Substitutions in a minibinder against a BLUF domain-containing protein

The target was a BLUF domain-containing protein from a Gammaproteobacteria bacterium, possibly a single domain of a longer chain. BLUF domains are flavin-binding sensors of blue light. The site was a largely helical surface with exposed hydrophobic side chains, several acidic residues and a polar loop alongside.

The target sequence: MFYMLYISSAAKPMNYDELTALLRQCRENNRQHDITGMLLYQHETFMQMLEGEKQAVLDLFDTIKNDSRHTGIHLVHSGDIDQRNFKDWSMGFFNMDRAGEFPEYKDFITENIALKSFREDSKKAYEFMTLFTMITPESFL

The starting minibinder, 68 residues long: GKSKKLKTMRYSFNRAVKKIKATKSPKQRREQAKIFAKFVGDPDVDVDKVNTLEDLRKVFNKRMKKLQ

Backbone model:
């Protein structure tokens, strides 16, 4: 099993309807290719983990790199894993701009987290995303 | 209140432990336990000493006693 973790910038601020449409597209595509993952959004920054068969994940990442809805794509981490972190989710989602409204996040995560800063700290980015495998529901918009 | 927060934390901890137990790779389980200990334990927790779910539970129980 292979995974990729990347960060990108939305081309423009995204509202609830735009995020919902994006998430629907991700879920449809990922279901068709047996890909699972998690997408975080904060202040026009995306951070996404994709899990699946290596070639399927690499092919999806090539498509993502050419998508005009975001820019500044930065591969943070990739590698082999023995088991999926997001097994039941074609694409989970967490709106970090609303993190203070989510009990598990609010109770366990006390430091200010800026997704943008993870461009410079791949280990912390990976650890933070891994935490979401353990504490979040599938979607929090 | 404080009692509701502690109940929520215990529920979330048990859910995370169940997910870590389902991970087959000893390496991956150990990594998950260390990462989770960093977030559920005391600020000074030594994650290098967290290698098992028993270690993780000790870290969490110590934190919960301080929060009571």
């Amino acid at each position: 099993m292979f995974y990729m973790l990347y960060i990108s910038s939305a081309a423009k601020p995204m509202n609830y309807d735009e995020l919902t449409a994006l998430l629907r597209q991700c879920r449809e595509n990922n279901r068709q290719h047996d890909i699972t993952g998690m997408l975080l959004y904060q202040h026009e920054t995306f951070m996404q983990m994709l899990e699946g068969e290596k070639q399927a994940v690499l092919d999806l990442f090539d498509t993502i790199k050419n998508d005009s809805r975001h820019t500044g794509i930065h591969l943070v981490h990739s590698g082999d894993i023995d088991q999926r972190n997001f097994k039941d989710w074609s694409m989970g989602f967490f709106n970090m701009d609303r993190a203070g409204e989510f009990p598990e996040y609010k109770d366990f995560i006390t430091e200010n987290i800026a997704l943008k800063s993870f461009r410079e700290d791949s280990k912390k980015a990976y650890e933070f995303m891994t935490l979401f495998t353990m504490i979040t529901p599938e979607s929090f918009l | 209140g404080k009692s509701k927060k502690l109940k929520t934390m215990r529920y979330s901890f048990n859910r995370a432990v169940k997910k870590i137990k389902a991970t087959k790779s000893p390496k991956q389980r150990r990594e998950q336990a260390k990462i989770f200990a960093k977030f559920v334990g005391d600020p000074d927790v030594d994650v290098d000493k967290v290698n098992t779910l028993e270690d993780l539970r000790k870290v969490f129980n110590k934190r919960m006693k301080k929060l009571q």

Every structure and binding outcome here came from prediction, not measurement.

At the start, binder A16, I20 and F36 gathered around target M134, while binder M9, S12 and V40 lay against target F108. The binder loop between helices 1 and 2 met target D82 and Q83, and helix 2 ran past target Y126, E127, T130 and L131. Each mutant was made from, and compared with, the best design up to that point, called the parent sequence.

The first mutant, M9L in helix 1, left predicted affinity about the same. Methionine had rested against target D107 and F108, whereas the shorter, branched leucine reached only F108. Elsewhere, binder I35 picked up target M134. Either hydrophobic side chain seemed acceptable, and the parent sequence kept methionine.

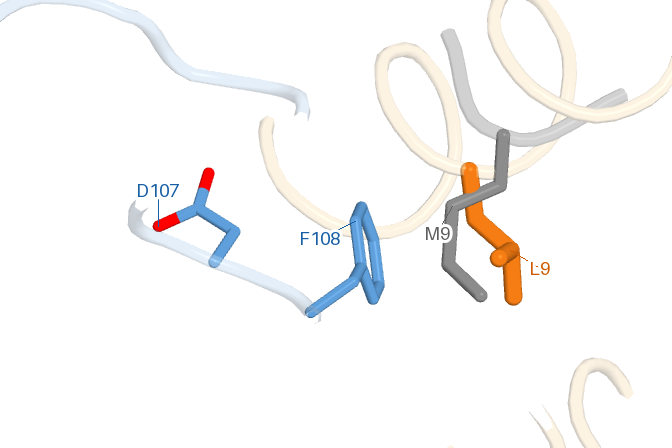
Binder M9L beside target D107 and F108, with the old side chain in gray, the new one in orange and the target residues in blue. In every panel, a dashed line is a polar contact in that particular model; the description keeps to bonds found in a majority of the models.

With Q32K in helix 2, predicted affinity rose. Glutamine had only grazed target N85 and M134, but lysine hydrogen-bonded to N85 and lay against M134. Its long hydrocarbon stem and amino tip probably suited a spot where a greasy side chain adjoined a polar one. Binder Q28 also settled against target D82, and Q32K entered the parent sequence.

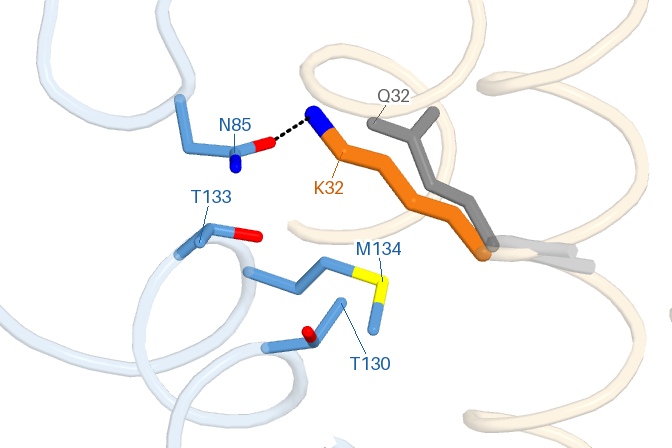
Binder Q32K with target N85, T130, T133 and M134.

S12V/A22Q/S25Q/F36P made predicted affinity fall steeply, and was discarded. In the parent sequence, S12 touched target F108, A22 skimmed Q83, S25 hydrogen-bonded to D82 and Q83, and F36 nestled among F108, L131 and M134. The mutant could not be placed reliably on the target. Proline was a likely culprit, since it removed an aromatic ring and could distort helix 2, but its effect was not isolated.

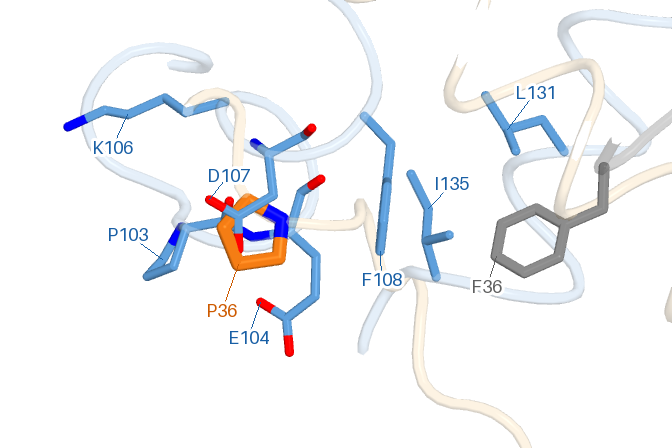
Binder F36P, overlaid on the parent's pose, with target residues including F108, L131 and I135.

For R15Y/I20Y/K24N/K32E, predicted affinity was far lower, so the parent sequence stood. Binder R15 had formed a salt bridge with target E104, I20 had touched M134, the K24 backbone had bonded to Q83, and K32 had engaged N85 and M134. No dependable arrangement emerged for the mutant. Losing positive charge near an acidic surface may have mattered, as may crowding M134 with a tyrosine.

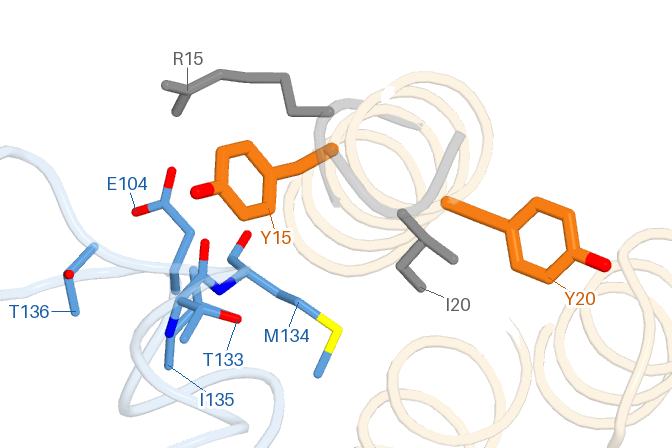
Binder R15Y and I20Y, overlaid on the parent's pose, with target E104 and T133 through T136.

K4R/F39Y was expected to make little difference. Neither lysine nor arginine at position 4, early in helix 1, held a lasting contact. In helix 2, tyrosine preserved the phenylalanine's contact with target L131 and also reached I109. The extra hydroxyl appeared tolerable, but the pair was not carried forward.

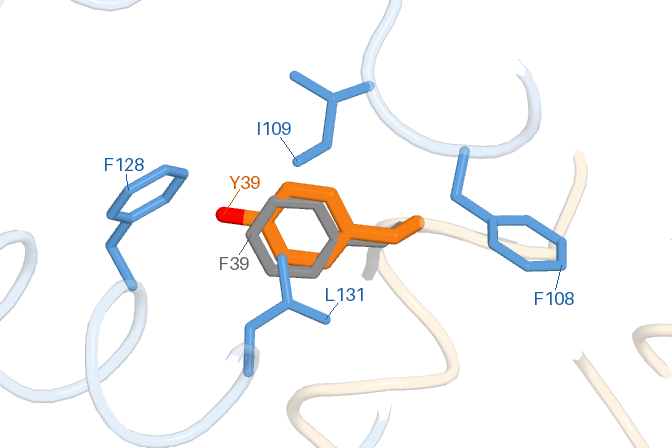
Binder F39Y with target F108, I109, F128 and L131.

The mutant K19G/K24Y/K27R/F60S had much lower predicted affinity and was dropped. Binder K19 had leaned on target M134 and bonded to the T136 backbone, and the K24 backbone had bonded to Q83. Binder K27 and F60 had only brushed target D82 and F108, respectively. The mutant's position was uncertain. Glycine in helix 1 and the loss of a large hydrophobic residue from helix 3 might both have loosened the fold.

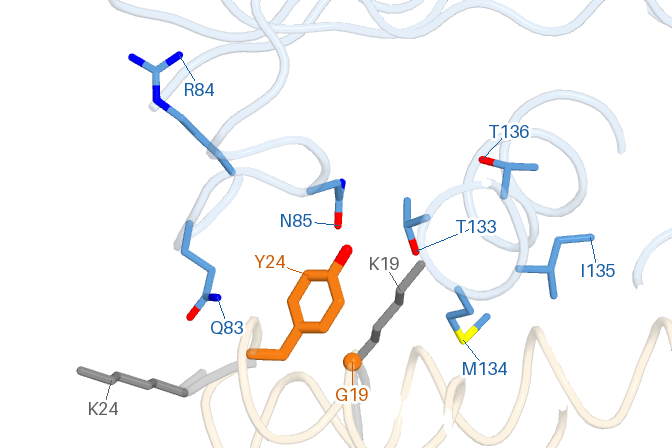
Binder K19G and K24Y, overlaid on the parent's pose, with target residues including Q83, N85, M134 and T136.

A22N/K38E was expected to hurt badly, and was set aside. Binder A22 had made only glancing contact with target Q83, while K38 in helix 2 had formed a salt bridge with target E127, despite the like charge of nearby target K123. Glutamate would plausibly turn that bridge into repulsion, although there was no trustworthy complex to confirm this, and A22N may have contributed.

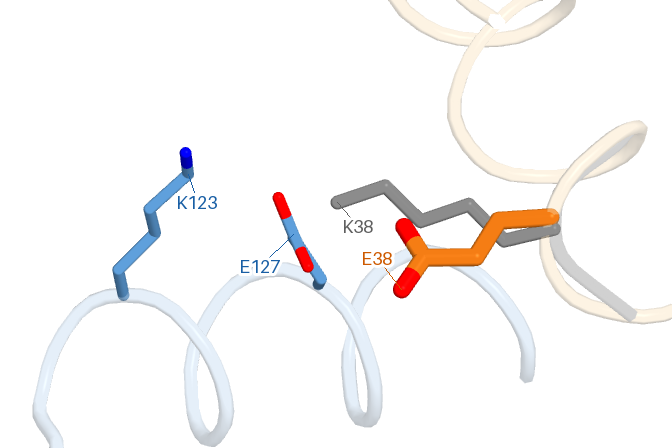
Binder K38E, overlaid on the parent's pose, with target K123 and E127.

After M9E/E31M, predicted affinity fell sharply, and neither substitution was kept. Binder M9 had sat against target D107, and E31 had both touched and hydrogen-bonded to target Y126. How the mutant would sit was unclear. Chemistry suggested two possible costs: an acid placed beside D107, and the loss of a good hydrogen-bond acceptor beside Y126.

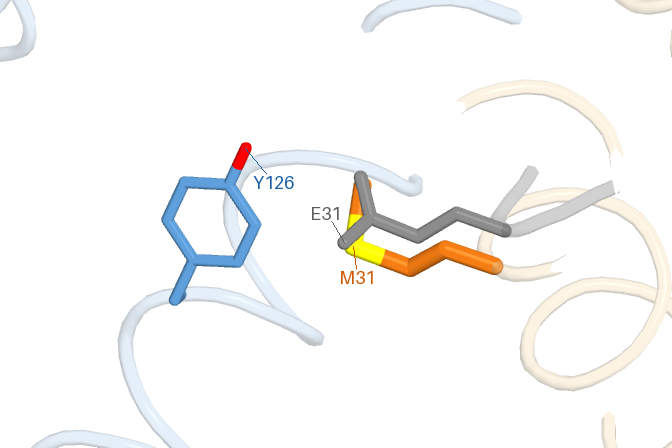
Binder E31M with target Y126.

E31D/K38G, both in helix 2, lowered predicted affinity. Neither new residue kept a stable contact, so the hydrogen bond to target Y126 and the salt bridge to target E127 were gone. Aspartate retained the charge but was presumably too short, and glycine had no side chain to offer. The two effects could not be separated, and the parent sequence was retained.

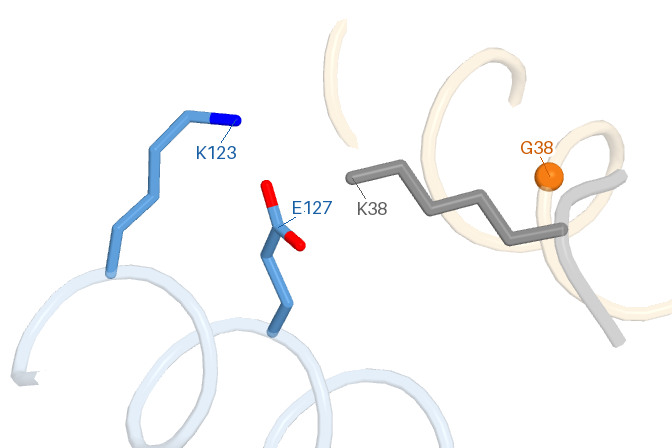
Binder K38G with target K123 and E127.

K4R alone left predicted affinity essentially level. This time arginine formed a salt bridge with target D107, where lysine had lacked a regular partner. Ion pairs at the edge of an interface compete with water, which may be why the new contact brought no clear benefit. Lysine stayed.

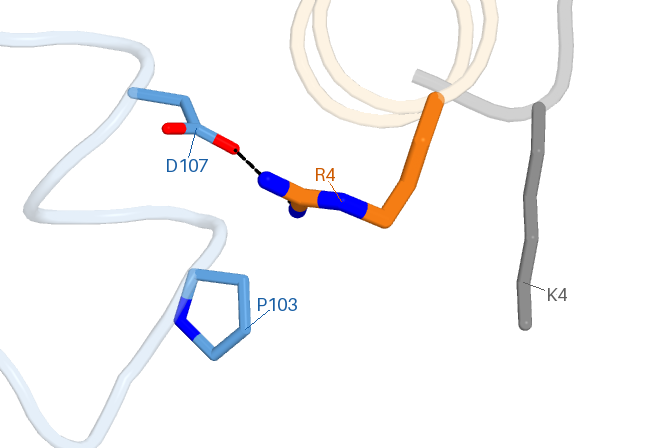
Binder K4R with target P103 and D107.

With S12F/K24T, predicted affinity was higher. In helix 1, serine had touched only target F108, whereas phenylalanine spread across E104, Y105, F108 and I135, apparently filling a partly aromatic hollow. In the loop, threonine kept the backbone hydrogen bond to target Q83 and added one through its side chain. Binder R15 also replaced K19 as the partner of the target's T136 backbone. Either substitution could have supplied the gain, and both joined the parent sequence.

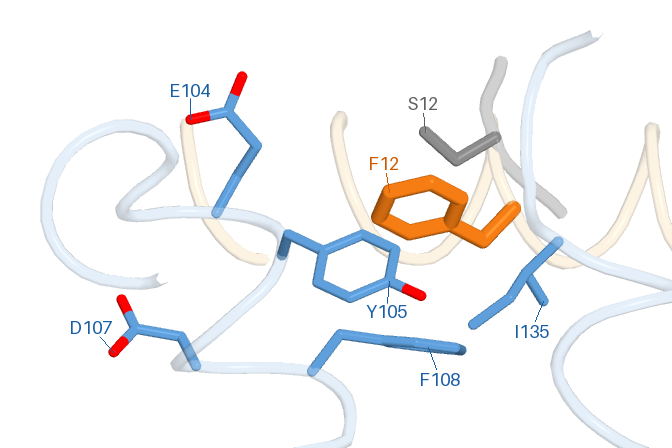
Binder S12F with target E104, Y105, D107, F108 and I135.

L6R/F39Y/V40I/D55E was expected to help, and became the new parent sequence. Binder Y39 touched target F108 and L131, where phenylalanine had touched only L131, while I40 gave up valine's contact with F108. Positions 6 and 55 had no persistent target contact before or after, but binder K4 now lay against target D107 in a salt bridge. The contacts did not single out a cause, particularly as F39Y and a bridge to D107 had each appeared in neutral mutants.

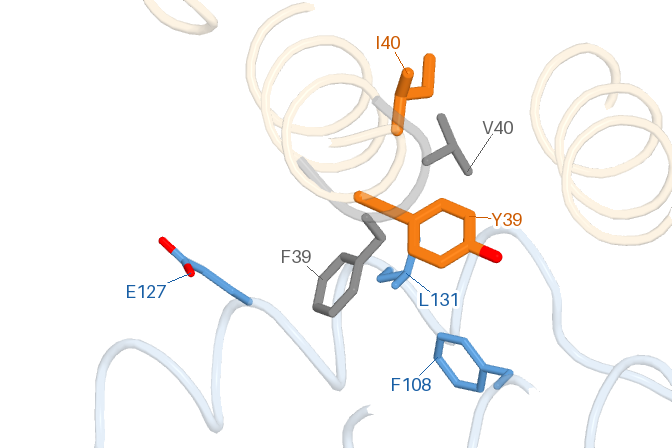
Binder F39Y and V40I with target F108, E127 and L131.

K7R in helix 1 scarcely moved predicted affinity and was not adopted. It exchanged one positive side chain for another at a position where neither consistently reached the target.

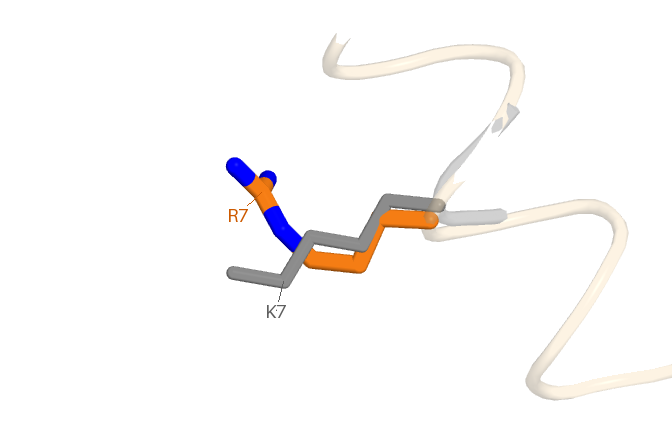
Binder K7R, with no target residue near enough to be drawn.

For K4R/K34N, predicted affinity was about unchanged. Arginine reproduced the lysine's contact and salt bridge with target D107, and position 34 in helix 2 remained without a firm partner. Binder T8 and F36 gained contact with target F108, and Y39 hydrogen-bonded to its backbone, yet these additions gave no evident advantage. The parent sequence stayed as it was.

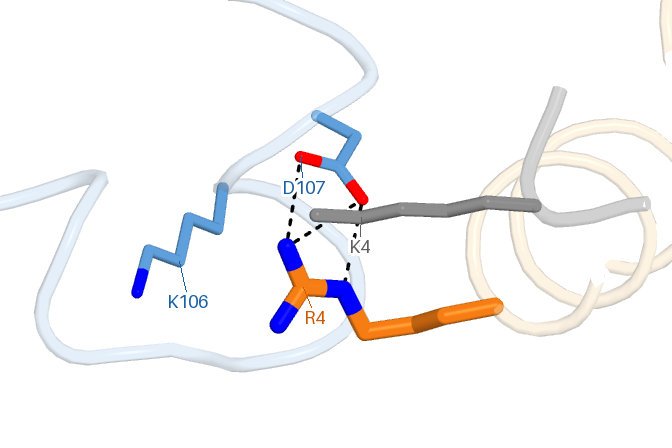
Binder K4R with target K106 and D107.

T23L/K32Y/F36V/Y39F brought a large fall in predicted affinity and was rejected. Binder L23 met target Q83 more fully than threonine had, Y32 retained target N85 and M134 while adding T130, and F39 kept the tyrosine's partners. New bonds also formed from binder R15 and K19 to the target backbone. However, V36 held only M134 and lost L131, K4 let go of D107, and F12 lost E104. Shrinking the hydrophobic anchor at position 36 was one plausible cause among these coupled changes.

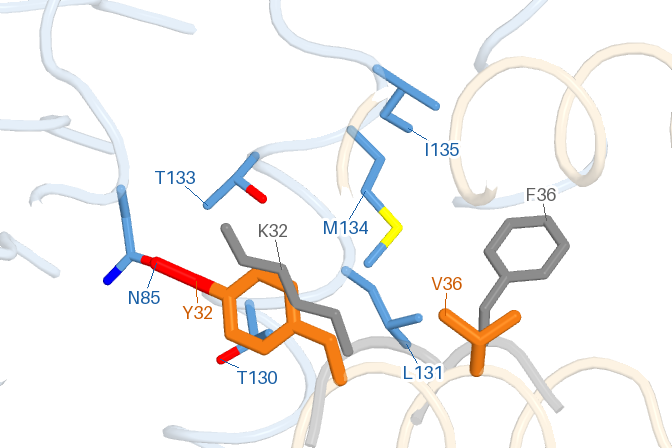
Binder K32Y and F36V with target residues including N85, T130, L131 and M134.

R15K/I20V/K32Y/I35R was expected to hurt severely, and went no further. Binder K15 lost arginine's bond to the target's T136 backbone. Binder positions 16, 20 and 32 all ceased to press on target M134, although Y32 still bonded to N85. Binder R35 kept isoleucine's contacts with target E127, T130 and L131 and added a hydrogen bond to T130, but brought a charge beside a hydrophobic patch. Such polar gains probably could not repay the uncovering of M134.

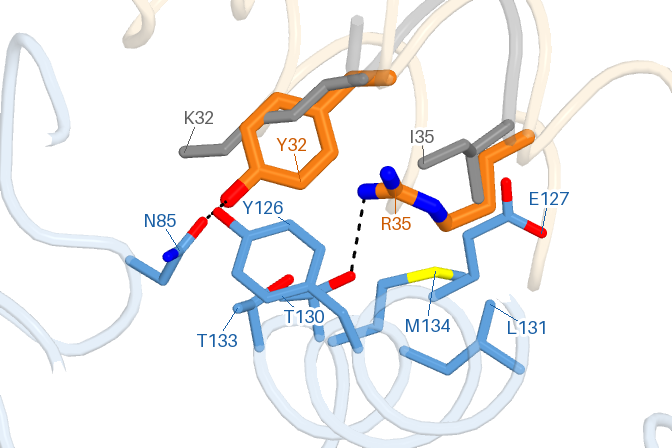
Binder I35R and K32Y with target residues including N85, E127, T130, L131 and M134.

With K19Y/Y39D, predicted affinity was far lower, and the parent sequence remained. Binder K19 had rested on target M134, and Y39 on F108 and L131. The mutant had no well-defined placement. Putting a small, charged aspartate against two hydrophobic residues seemed the likelier problem, though the bulky ring at position 19 could also have interfered.

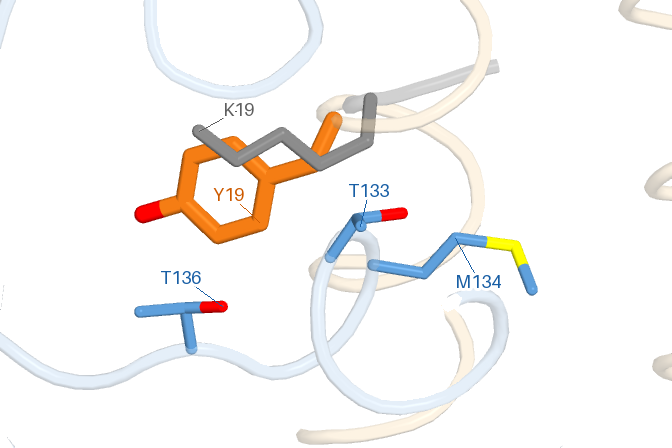
Binder K19Y, overlaid on the parent's pose, with target T133, M134 and T136.

The best design overall carried L6R/S12F/K24T/Q32K/F39Y/V40I/D55E. Its predicted affinity was far higher than that of the starting design, and its interface was modelled with confidence.

Its sequence: GKSKKRKTMRYFFNRAVKKIKATTSPKQRREKAKIFAKYIGDPDVDVDKVNTLEELRKVFNKRMKKLQ

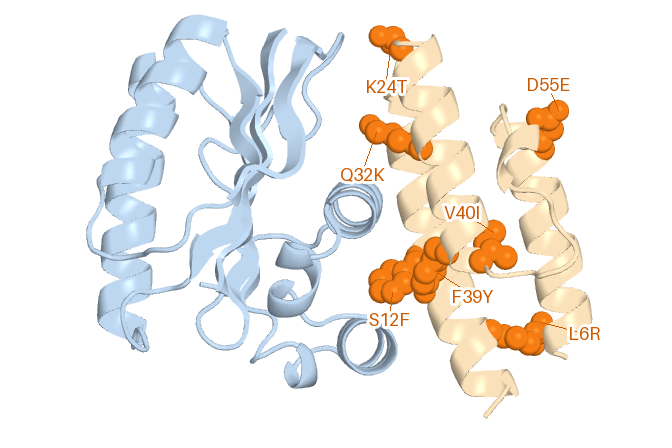
The final complex, with the target in pale blue, the binder in pale orange and the side chains that differ from the start as orange spheres.

Taken together, the predictions favored a binder that covered the target's exposed hydrophobic residues. That meant aromatic rings at binder position 12 against target Y105, F108 and I135, at 36 against L131 and M134, and at 39 against F108 and L131. Binder A16, I20 and the stem of K19 surrounded target M134, and I35 lay over T130 and L131.

Around that core, they favored polar side chains with the reach to meet their partners: lysine at binder position 32 for target N85 and M134, the only gain traced to a single substitution, along with glutamate at 31 for Y126 and lysine at 38 for E127. Binder T24, S25 and Q28 supplied hydrogen bonds to target D82 and Q83, and R15 to the T136 backbone.

The features to avoid were inferred from mutants with several substitutions at once. The predictions disfavored designs with proline or glycine in the contacting helices, acids at binder positions 9, 32, 38 or 39, or smaller side chains at 20 or 36, where the binder covered target M134.